Client: The target is a MIP18 family-like domain-containing protein from Rhizobium. Its site mixes exposed hydrophobic side chains with acids, bases and loop backbone, so a binder must cover greasy surface without stranding polar groups. How does a nanobody manage that?

The target sequence is: MTTPQPITDSVVLLALRTIHDPEIGTDIVELGLIYQVEIQPDAAVRIVMTTTTRACPASAFIADAVRERLGTIPGIGRITVDLVYEPPWSPDMIGRLVA

The starting nanobody is: QVQLQESGGGLVQAGGSLRLSCAASGTTLSDNPTGWYRQAPGKEREFVAAIFRSGNPYYADSVKGRFTISRDNAKNTVYLQMNSLKPEDTAVYYCAVSILDERLGKLIRYWGQGTQVTVSS

Backbone model:
């Protein structure tokens, strides 16, 4: 008998590595676009993230891809994706999570 | 233990070339993004170039067209070929790798100790 898998930061981040930034062509975690992953006791998940450019039409597509990909995780609750632009993304963020 | 060792720095005249190497142990560079950064005296550290897991490079505007980042997976080493060097390129150059620690759910960045590049006019 298998137990339900808990929703953890690593489960969420591994799922997000399947989503690519169309401008740079690598995944959004590797680029440092994910600023925060917040997981609530009821398995609700909030993602705070940015994009490489503020007014890019791809920003909505990336946020929607995040919602869809996380929605396929068994046991996940409500998903919130907040796009923020402070601090603005820079190449120094490559390979970094903002705490 | 993840360790990064830079080499290949030195003194070169403007217009010259240098090739920096970053050899890694305790991690596989082809599985993680690797980058070069530099810090000149009295300045903040700045990004120079990165190579992603795919092998795709990304460059700072100030070095684009003059510097080339590459990776040799068999040697677990990342290189920075620096051509057409300018006095403004004088800095300590650092390599860094970011590794997702799946147990902690965090990216942890590891730095080398740096190698000095000095470009004289």
């Amino acid at each position: 008998m298998t137990t339900p898998q808990p929703i953890t930061d690593s489960v969420v981040l591994l799922a997000l590595r399947t989503i690519h930034d169309p401008e740079i062509g690598t995944d959004i975690v590797e680029l440092g676009l994910i600023y925060q992953v917040e997981i609530q006791p009821d398995a609700a998940v909030r993602i705070v993230m940015t994009t490489t450019t503020r007014a890019c039409p791809a920003s909505a597509f990336i946020a929607d891809a995040v919602r869809e990909r996380l929605g396929t995780i068994p046991g996940i609750g409500r998903i919130t994706v907040d796009l923020v632009y402070e601090p603005p993304w820079s190449p120094d963020m490559i390979g970094r999570l903002v705490a | 233990q993840v360790q990064l060792q830079e080499s290949g720095g030195g003194l070169v005249q403007a217009g010259g070339s240098l090739r920096l190497s970053c050899a890694a142990s305790g991690t596989t560079l082809s599985d993680n993004p690797t980058g070069w950064y530099r810090q000149a005296p009295g300045k903040e550290r700045e990004f120079v170039a990165a190579i992603f897991r795919s092998g795709n490079p990304y460059y700072a505007d100030s070095v684009k067209g003059r510097f080339t980042i590459s990776r040799d997976n068999a040697k677990n080493t990342v290189y920075l070929q620096m051509n057409s060097l300018k006095p403004e390129d004088t800095a300590v150059y650092y390599c860094a790798v970011s590794i997702l620690d799946e147990r902690l759910g965090k990216l942890i960045r590891y730095w080398g100790q740096g190698t000095q590049v000095t470009v004289s006019s």

Consultant: All the structures and binding effects here are computed from modelled interfaces, not measured. Numbering runs sequentially along each chain, with no antibody scheme. We compare each mutant with the parent, meaning the best design so far.

Client: Is the p.Arg53Leu mutant a poorer binder than the parent?

Consultant: Yes, it is predicted to be poorer. In the parent, CDR2's Arg53 forms salt bridges with the target's Asp27 and Glu30 and a backbone hydrogen bond to Glu30, though it also lies against the like-charged Arg17. The mutant has no reliable modelled placement. A greasy, branched side chain probably suits this charged patch badly.

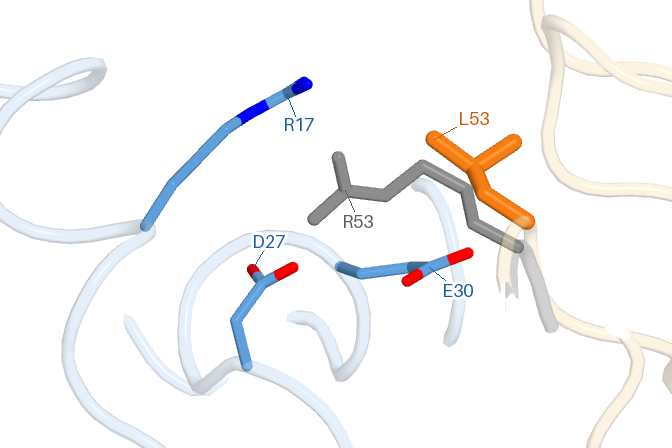
The p.Arg53Leu change near target Arg17, Asp27 and Glu30, with the old side chain gray, the new one orange and target residues blue. Dashes in these pictures mark polar contacts in a single prediction; the text counts only contacts that most of the models share.

Client: Does p.Tyr58Gln make it bind better?

Consultant: No, predicted binding is worse. Tyr58, in CDR2, rests against the target's Ile24, Trp89 and Pro91. The mutant's position is uncertain, but glutamine lacks the broad ring that seems to suit those nonpolar neighbours.

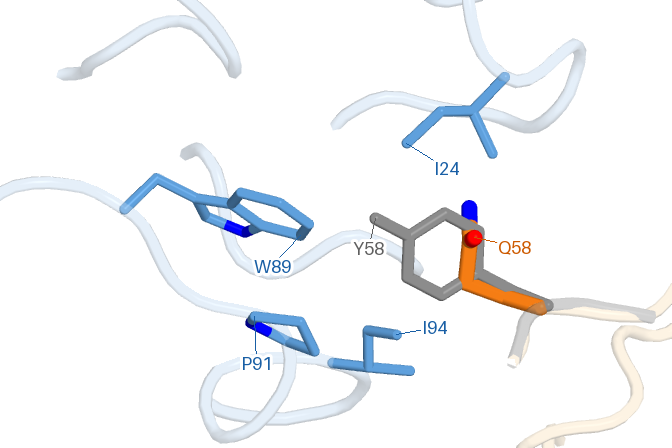
The p.Tyr58Gln change, overlaid on the parent's pose, with target Ile24, Trp89, Pro91 and Ile94.

Client: What's the verdict on p.Phe52Met?

Consultant: Unfavourable, with weaker binding expected. CDR2's Phe52 nestles among the target's Ile24, Thr26, Glu30, Leu31 and Ile94. Methionine is also hydrophobic, yet yields no dependable complex, suggesting that a flexible chain cannot replace the rigid, flat ring.

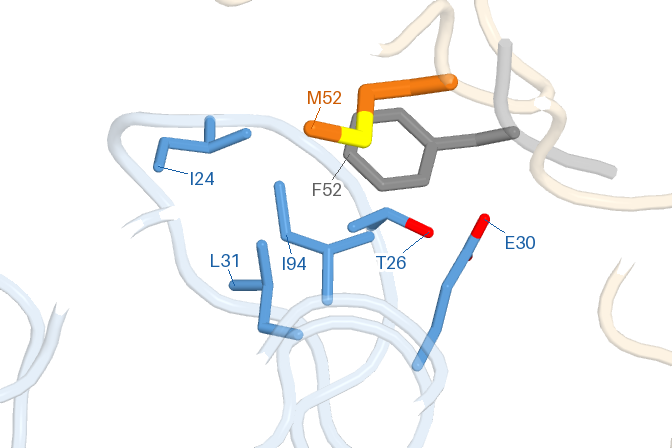
The p.Phe52Met change with target Ile24, Thr26, Glu30, Leu31 and Ile94.

Client: Were the binder to carry p.Ser98Ala, how would it fare?

Consultant: Likely worse than the parent. Ser98, in CDR3, touches the target's Gly95 and hydrogen-bonds to its backbone. Alanine removes just the hydroxyl, and the modelled arrangement becomes doubtful, so that bond probably helps anchor the loop.

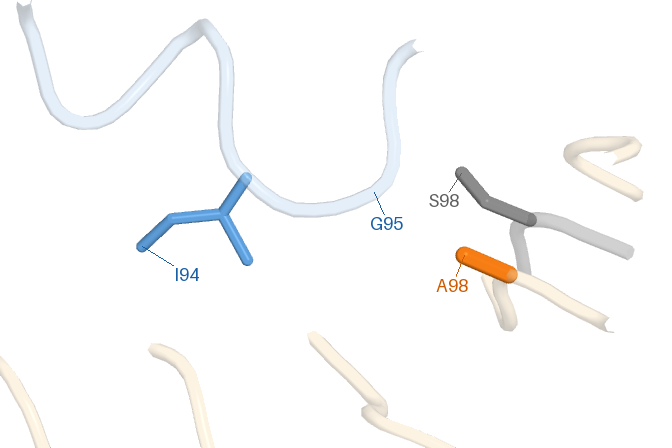
The p.Ser98Ala change beside target Ile94 and Gly95.

Client: Does a mutant with both p.Gly105Thr and p.Arg109Lys retain less affinity?

Consultant: Yes, it is predicted to retain less. Both positions are in CDR3. Gly105 only grazes the target's Asp9, Ser10, Leu13 and Leu97, while Arg109 hydrogen-bonds to the backbone of target Ile94. With no trustworthy structure and simultaneous changes, we cannot assign the loss to either.

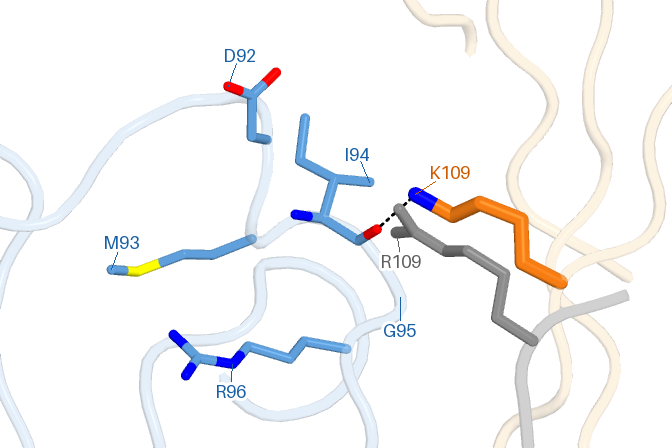
The p.Arg109Lys change beside target residues Asp92 through Arg96.

Client: Rate p.Phe52Tyr as positive, negative or null for affinity.

Consultant: Strongly negative, by prediction. Tyrosine keeps the binder's ring but adds a hydroxyl, and no convincing fit emerges. The pocket around target Ile24, Leu31 and Ile94 may offer that group neither room nor a partner.

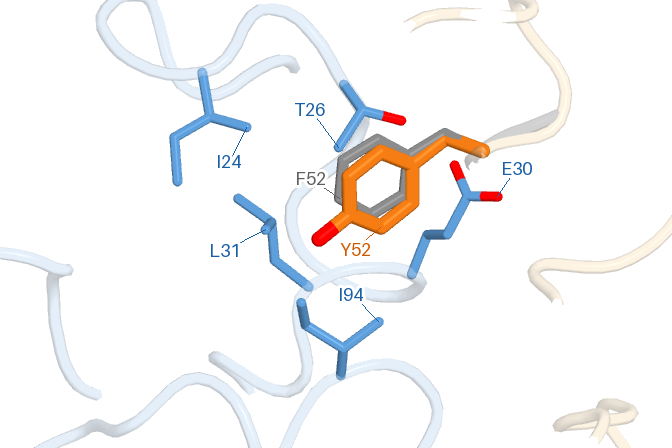
The p.Phe52Tyr change, overlaid on the parent's pose, with target Ile24, Thr26, Glu30, Leu31 and Ile94.

Client: Is p.Asp31Thr a poorer binder than the parent?

Consultant: No, it is computed to be about equivalent. This CDR1 position merely brushes the target's Arg17 with either side chain, so its charge seems to contribute little. The parent keeps Asp31.

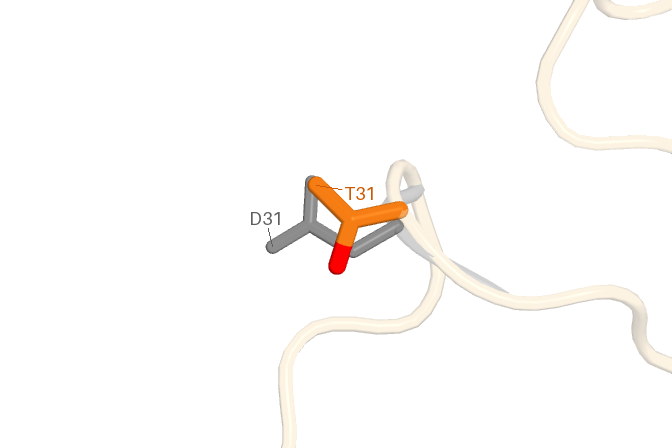
The p.Asp31Thr change, with no target residue close enough to be drawn.

Client: Does p.Arg109His improve binding?

Consultant: No, it is expected to bind worse. The binder's arginine reaches the backbone of target Ile94, whereas the histidine mutant cannot be placed with certainty. Histidine is shorter and mostly uncharged, so it may fail to make that hydrogen bond.

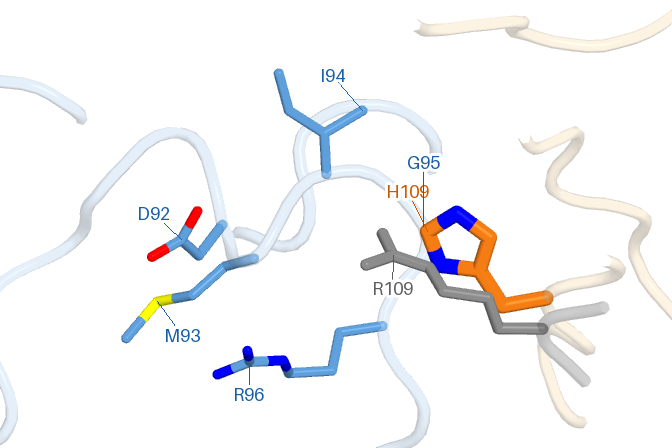
The p.Arg109His change beside target residues Asp92 through Arg96.

Client: What's the verdict on p.Arg53Gly together with p.Glu102Val?

Consultant: Favourable: predicted binding improves, and this becomes the parent. Gly53 gives up the salt bridges and the close approach to target Arg17, but keeps the backbone hydrogen bond to Glu30. In CDR3, Val102 keeps its backbone bond to target Ser10 and loses the glutamate's contact with Leu14. Elsewhere, the binder's Asn56 gains a hydrogen bond to the backbone of target Gly25, and its Arg109 now lies against target Arg96.

Removing a bulky side chain at 53 may let CDR2 settle better, which leucine would not allow. Neither change can take the credit alone, but the salt bridges appear dispensable.

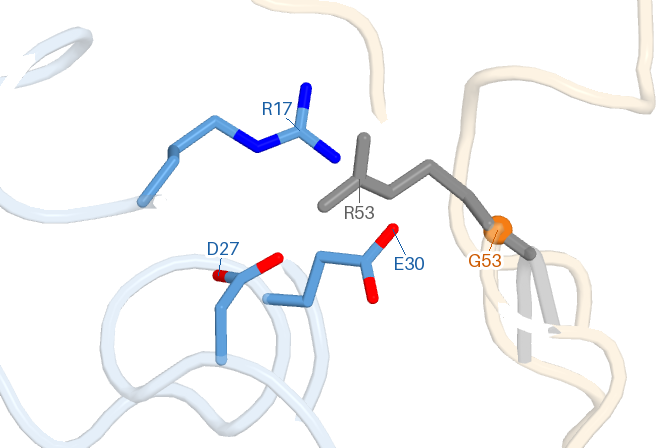
The p.Arg53Gly change near target Arg17, Asp27 and Glu30.

Client: Were this parent to carry p.Arg109Lys alone, how would it fare?

Consultant: Likely on par, so Arg109 stays. Lysine keeps the hydrogen bond to the backbone of target Ile94, while shedding both the packing and the like-charge encounter with Arg96, which may offset each other. This casts suspicion on p.Gly105Thr in the earlier pair, although the parent differed then.

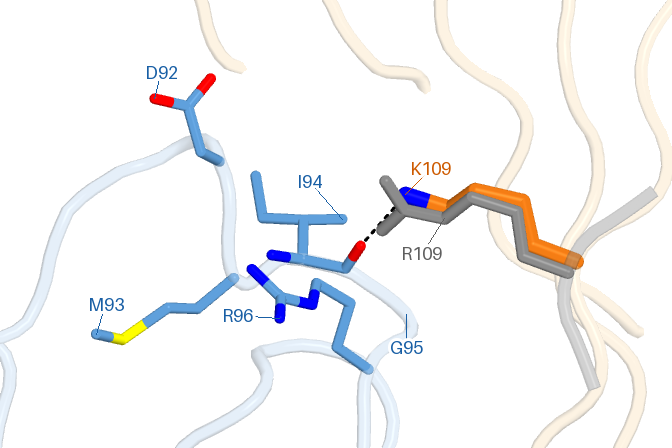
The p.Arg109Lys change with target residues Asp92 through Arg96.

Client: Does p.Tyr58Val retain less affinity?

Consultant: Yes, far less in the prediction, and its binding geometry is unresolved. Valine is hydrophobic but probably too short to span the target's Ile24, Trp89 and Pro91. As with glutamine, the ring's coverage seems to be missed.

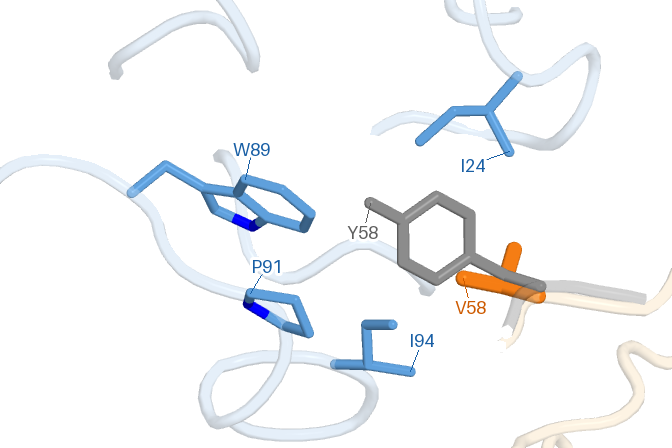
The p.Tyr58Val change with target Ile24, Trp89, Pro91 and Ile94.

Client: How do you rate p.Asn56Asp combined with p.Tyr58Trp?

Consultant: Strongly negative, most likely, with no credible complex. Aspartate cannot donate a hydrogen bond to the backbone of target Gly25 as the binder's Asn56 can, and tryptophan may be too bulky against target Trp89 and Pro91. Either or both could be responsible.

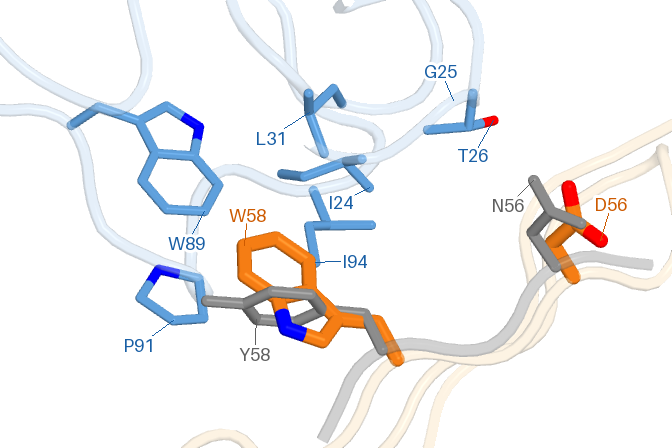
The p.Asn56Asp and p.Tyr58Trp changes with target Ile24, Gly25, Thr26, Leu31, Trp89, Pro91 and Ile94.

Client: Is p.Phe52Trp a poorer binder than the parent?

Consultant: Yes, far poorer as modelled, and it finds no clear seat on the target. The larger ring system probably overfills the space that phenylalanine occupies between target Ile24, Leu31 and Ile94, echoing the tyrosine result.

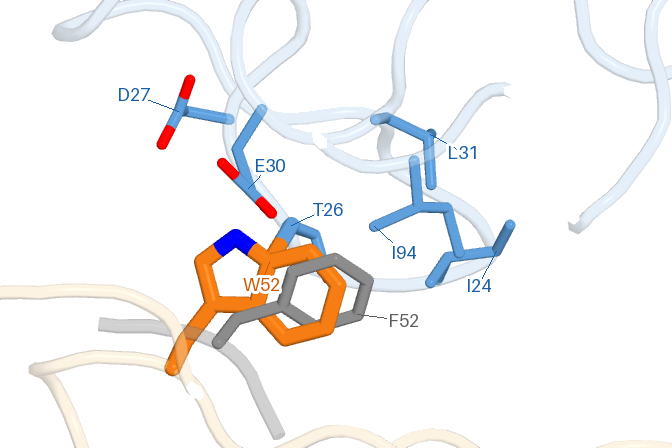
The p.Phe52Trp change with target Ile24, Thr26, Asp27, Glu30, Leu31 and Ile94.

Client: Does p.Gly105Lys make it bind better?

Consultant: No, predicted binding falls sharply, leaving the orientation uncertain. The binder's Gly105 hardly meets the target, so lost contacts don't explain this. There may be no room for a side chain near target Asp9 and Ser10, or CDR3 may need glycine's backbone freedom. Either would also fit the threonine-containing mutant.

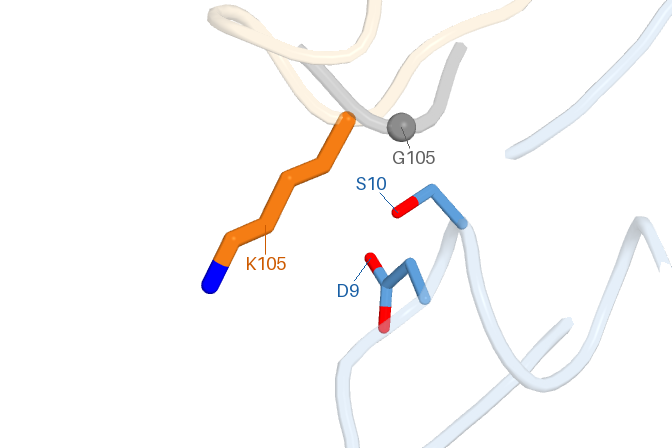
The p.Gly105Lys change near target Asp9 and Ser10.

Client: What's the verdict on p.Arg109Leu?

Consultant: Very unfavourable, with much weaker binding expected and no well-defined complex. Leucine removes the like-charge pairing with target Arg96, but its side chain cannot hydrogen-bond to the Ile94 backbone. Alongside lysine and histidine, this suggests the binder needs a long, positively charged donor here.

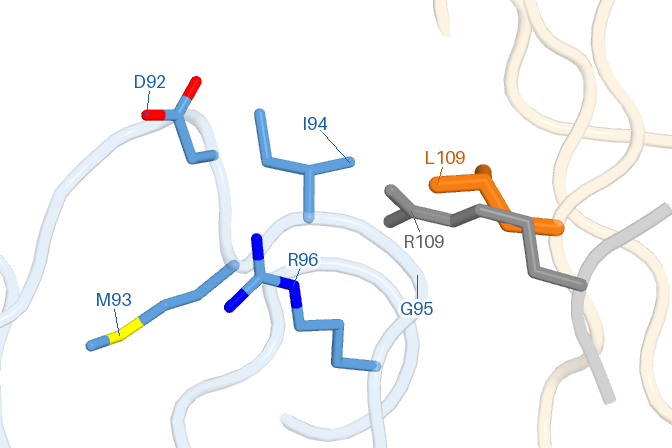
The p.Arg109Leu change beside target residues Asp92 through Arg96.

Client: Were the binder to carry p.Pro33Val, how would it fare?

Consultant: Likely far better, and it becomes the parent. Pro33, in CDR1, sits against the target's Glu30. Valine preserves that contact and adds a backbone hydrogen bond to the same residue. Proline has no backbone NH, so replacing it supplies a donor and may also let the loop relax.

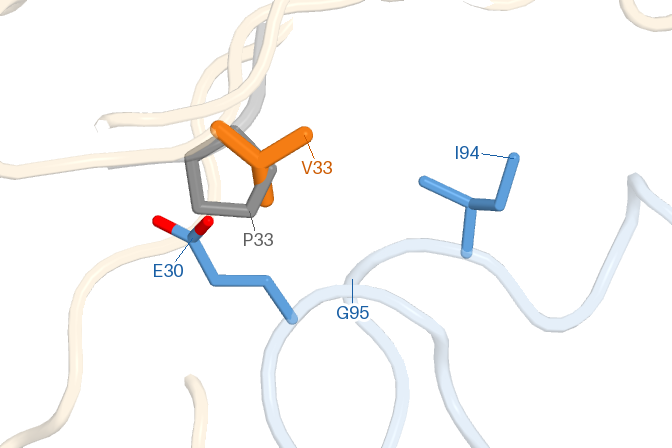
The p.Pro33Val change with target Glu30, Ile94 and Gly95.

Client: Does p.Gly53Ser retain less affinity than that parent?

Consultant: No, it is predicted to hold more, and the change is carried forward. Ser53 keeps the backbone hydrogen bond to target Glu30 and adds another through its hydroxyl. Small and polar seems to suit this spot better than leucine or arginine. Meanwhile, the binder's Val33 loses its backbone bond to Glu30, so that bond may not be the whole reason valine helps.

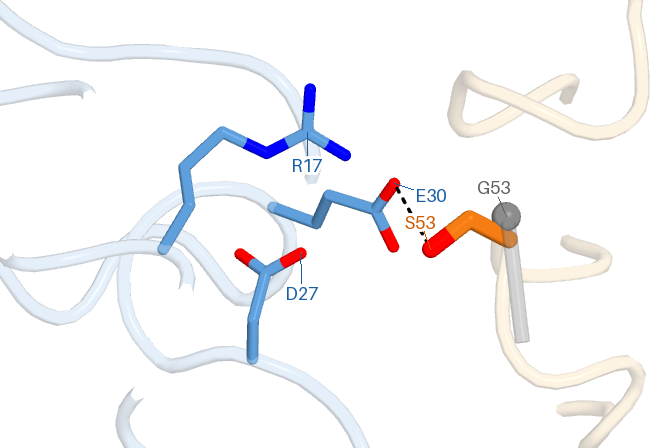
The p.Gly53Ser change near target Arg17, Asp27 and Glu30.

Client: Rate p.Phe52Leu as positive, negative or null.

Consultant: Strongly negative, most likely, without a dependable placement. Leucine probably cannot reproduce the flat ring's fit among target Ile24, Thr26, Glu30, Leu31 and Ile94. Smaller, larger and more polar replacements all fare worse than phenylalanine in the predictions.

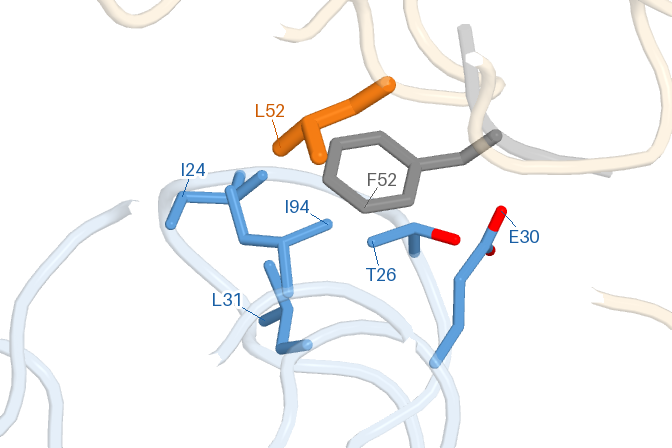
The p.Phe52Leu change with target Ile24, Thr26, Glu30, Leu31 and Ile94.

Client: Which design comes out best overall?

Consultant: The one carrying p.Pro33Val, p.Arg53Ser and p.Glu102Val. Its interface is modelled with confidence, and it is predicted to bind far better than the starting nanobody.

Its sequence is: QVQLQESGGGLVQAGGSLRLSCAASGTTLSDNVTGWYRQAPGKEREFVAAIFSSGNPYYADSVKGRFTISRDNAKNTVYLQMNSLKPEDTAVYYCAVSILDVRLGKLIRYWGQGTQVTVSS

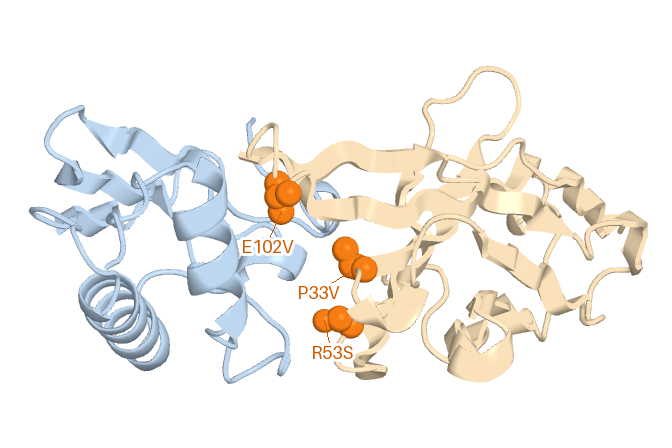
The whole final complex, with the target pale blue, the binder pale orange and side chains that differ from the start as orange spheres.

Client: So what does this target want from a binder?

Consultant: The predictions favour a closely fitted aromatic core: the binder's Phe52 among target Ile24, Leu31 and Ile94, and its Tyr58 across Ile24, Trp89, Pro91 and Ile94. The binder's Phe47, Ala50, Leu100 and Leu107 add hydrophobic contact, though no mutant tests them.

Around that core, they favour well-placed hydrogen bonds. Target Glu30 is best met by a small polar residue at binder position 53, with valine rather than proline at 33. The target's loop backbone takes bonds from Ser98, from arginine or lysine at 109 and from Asn56, whose own contribution is not isolated. Val102 bonds through its backbone, and its side chain's benefit is likewise uncertain.

The predictions argue against replacing either aromatic residue, putting leucine at 53, removing the hydroxyl at 98, using a shorter or nonpolar residue at 109, or adding bulk at Gly105. Shape and hydrogen bonding appear to matter more at this site than salt bridges.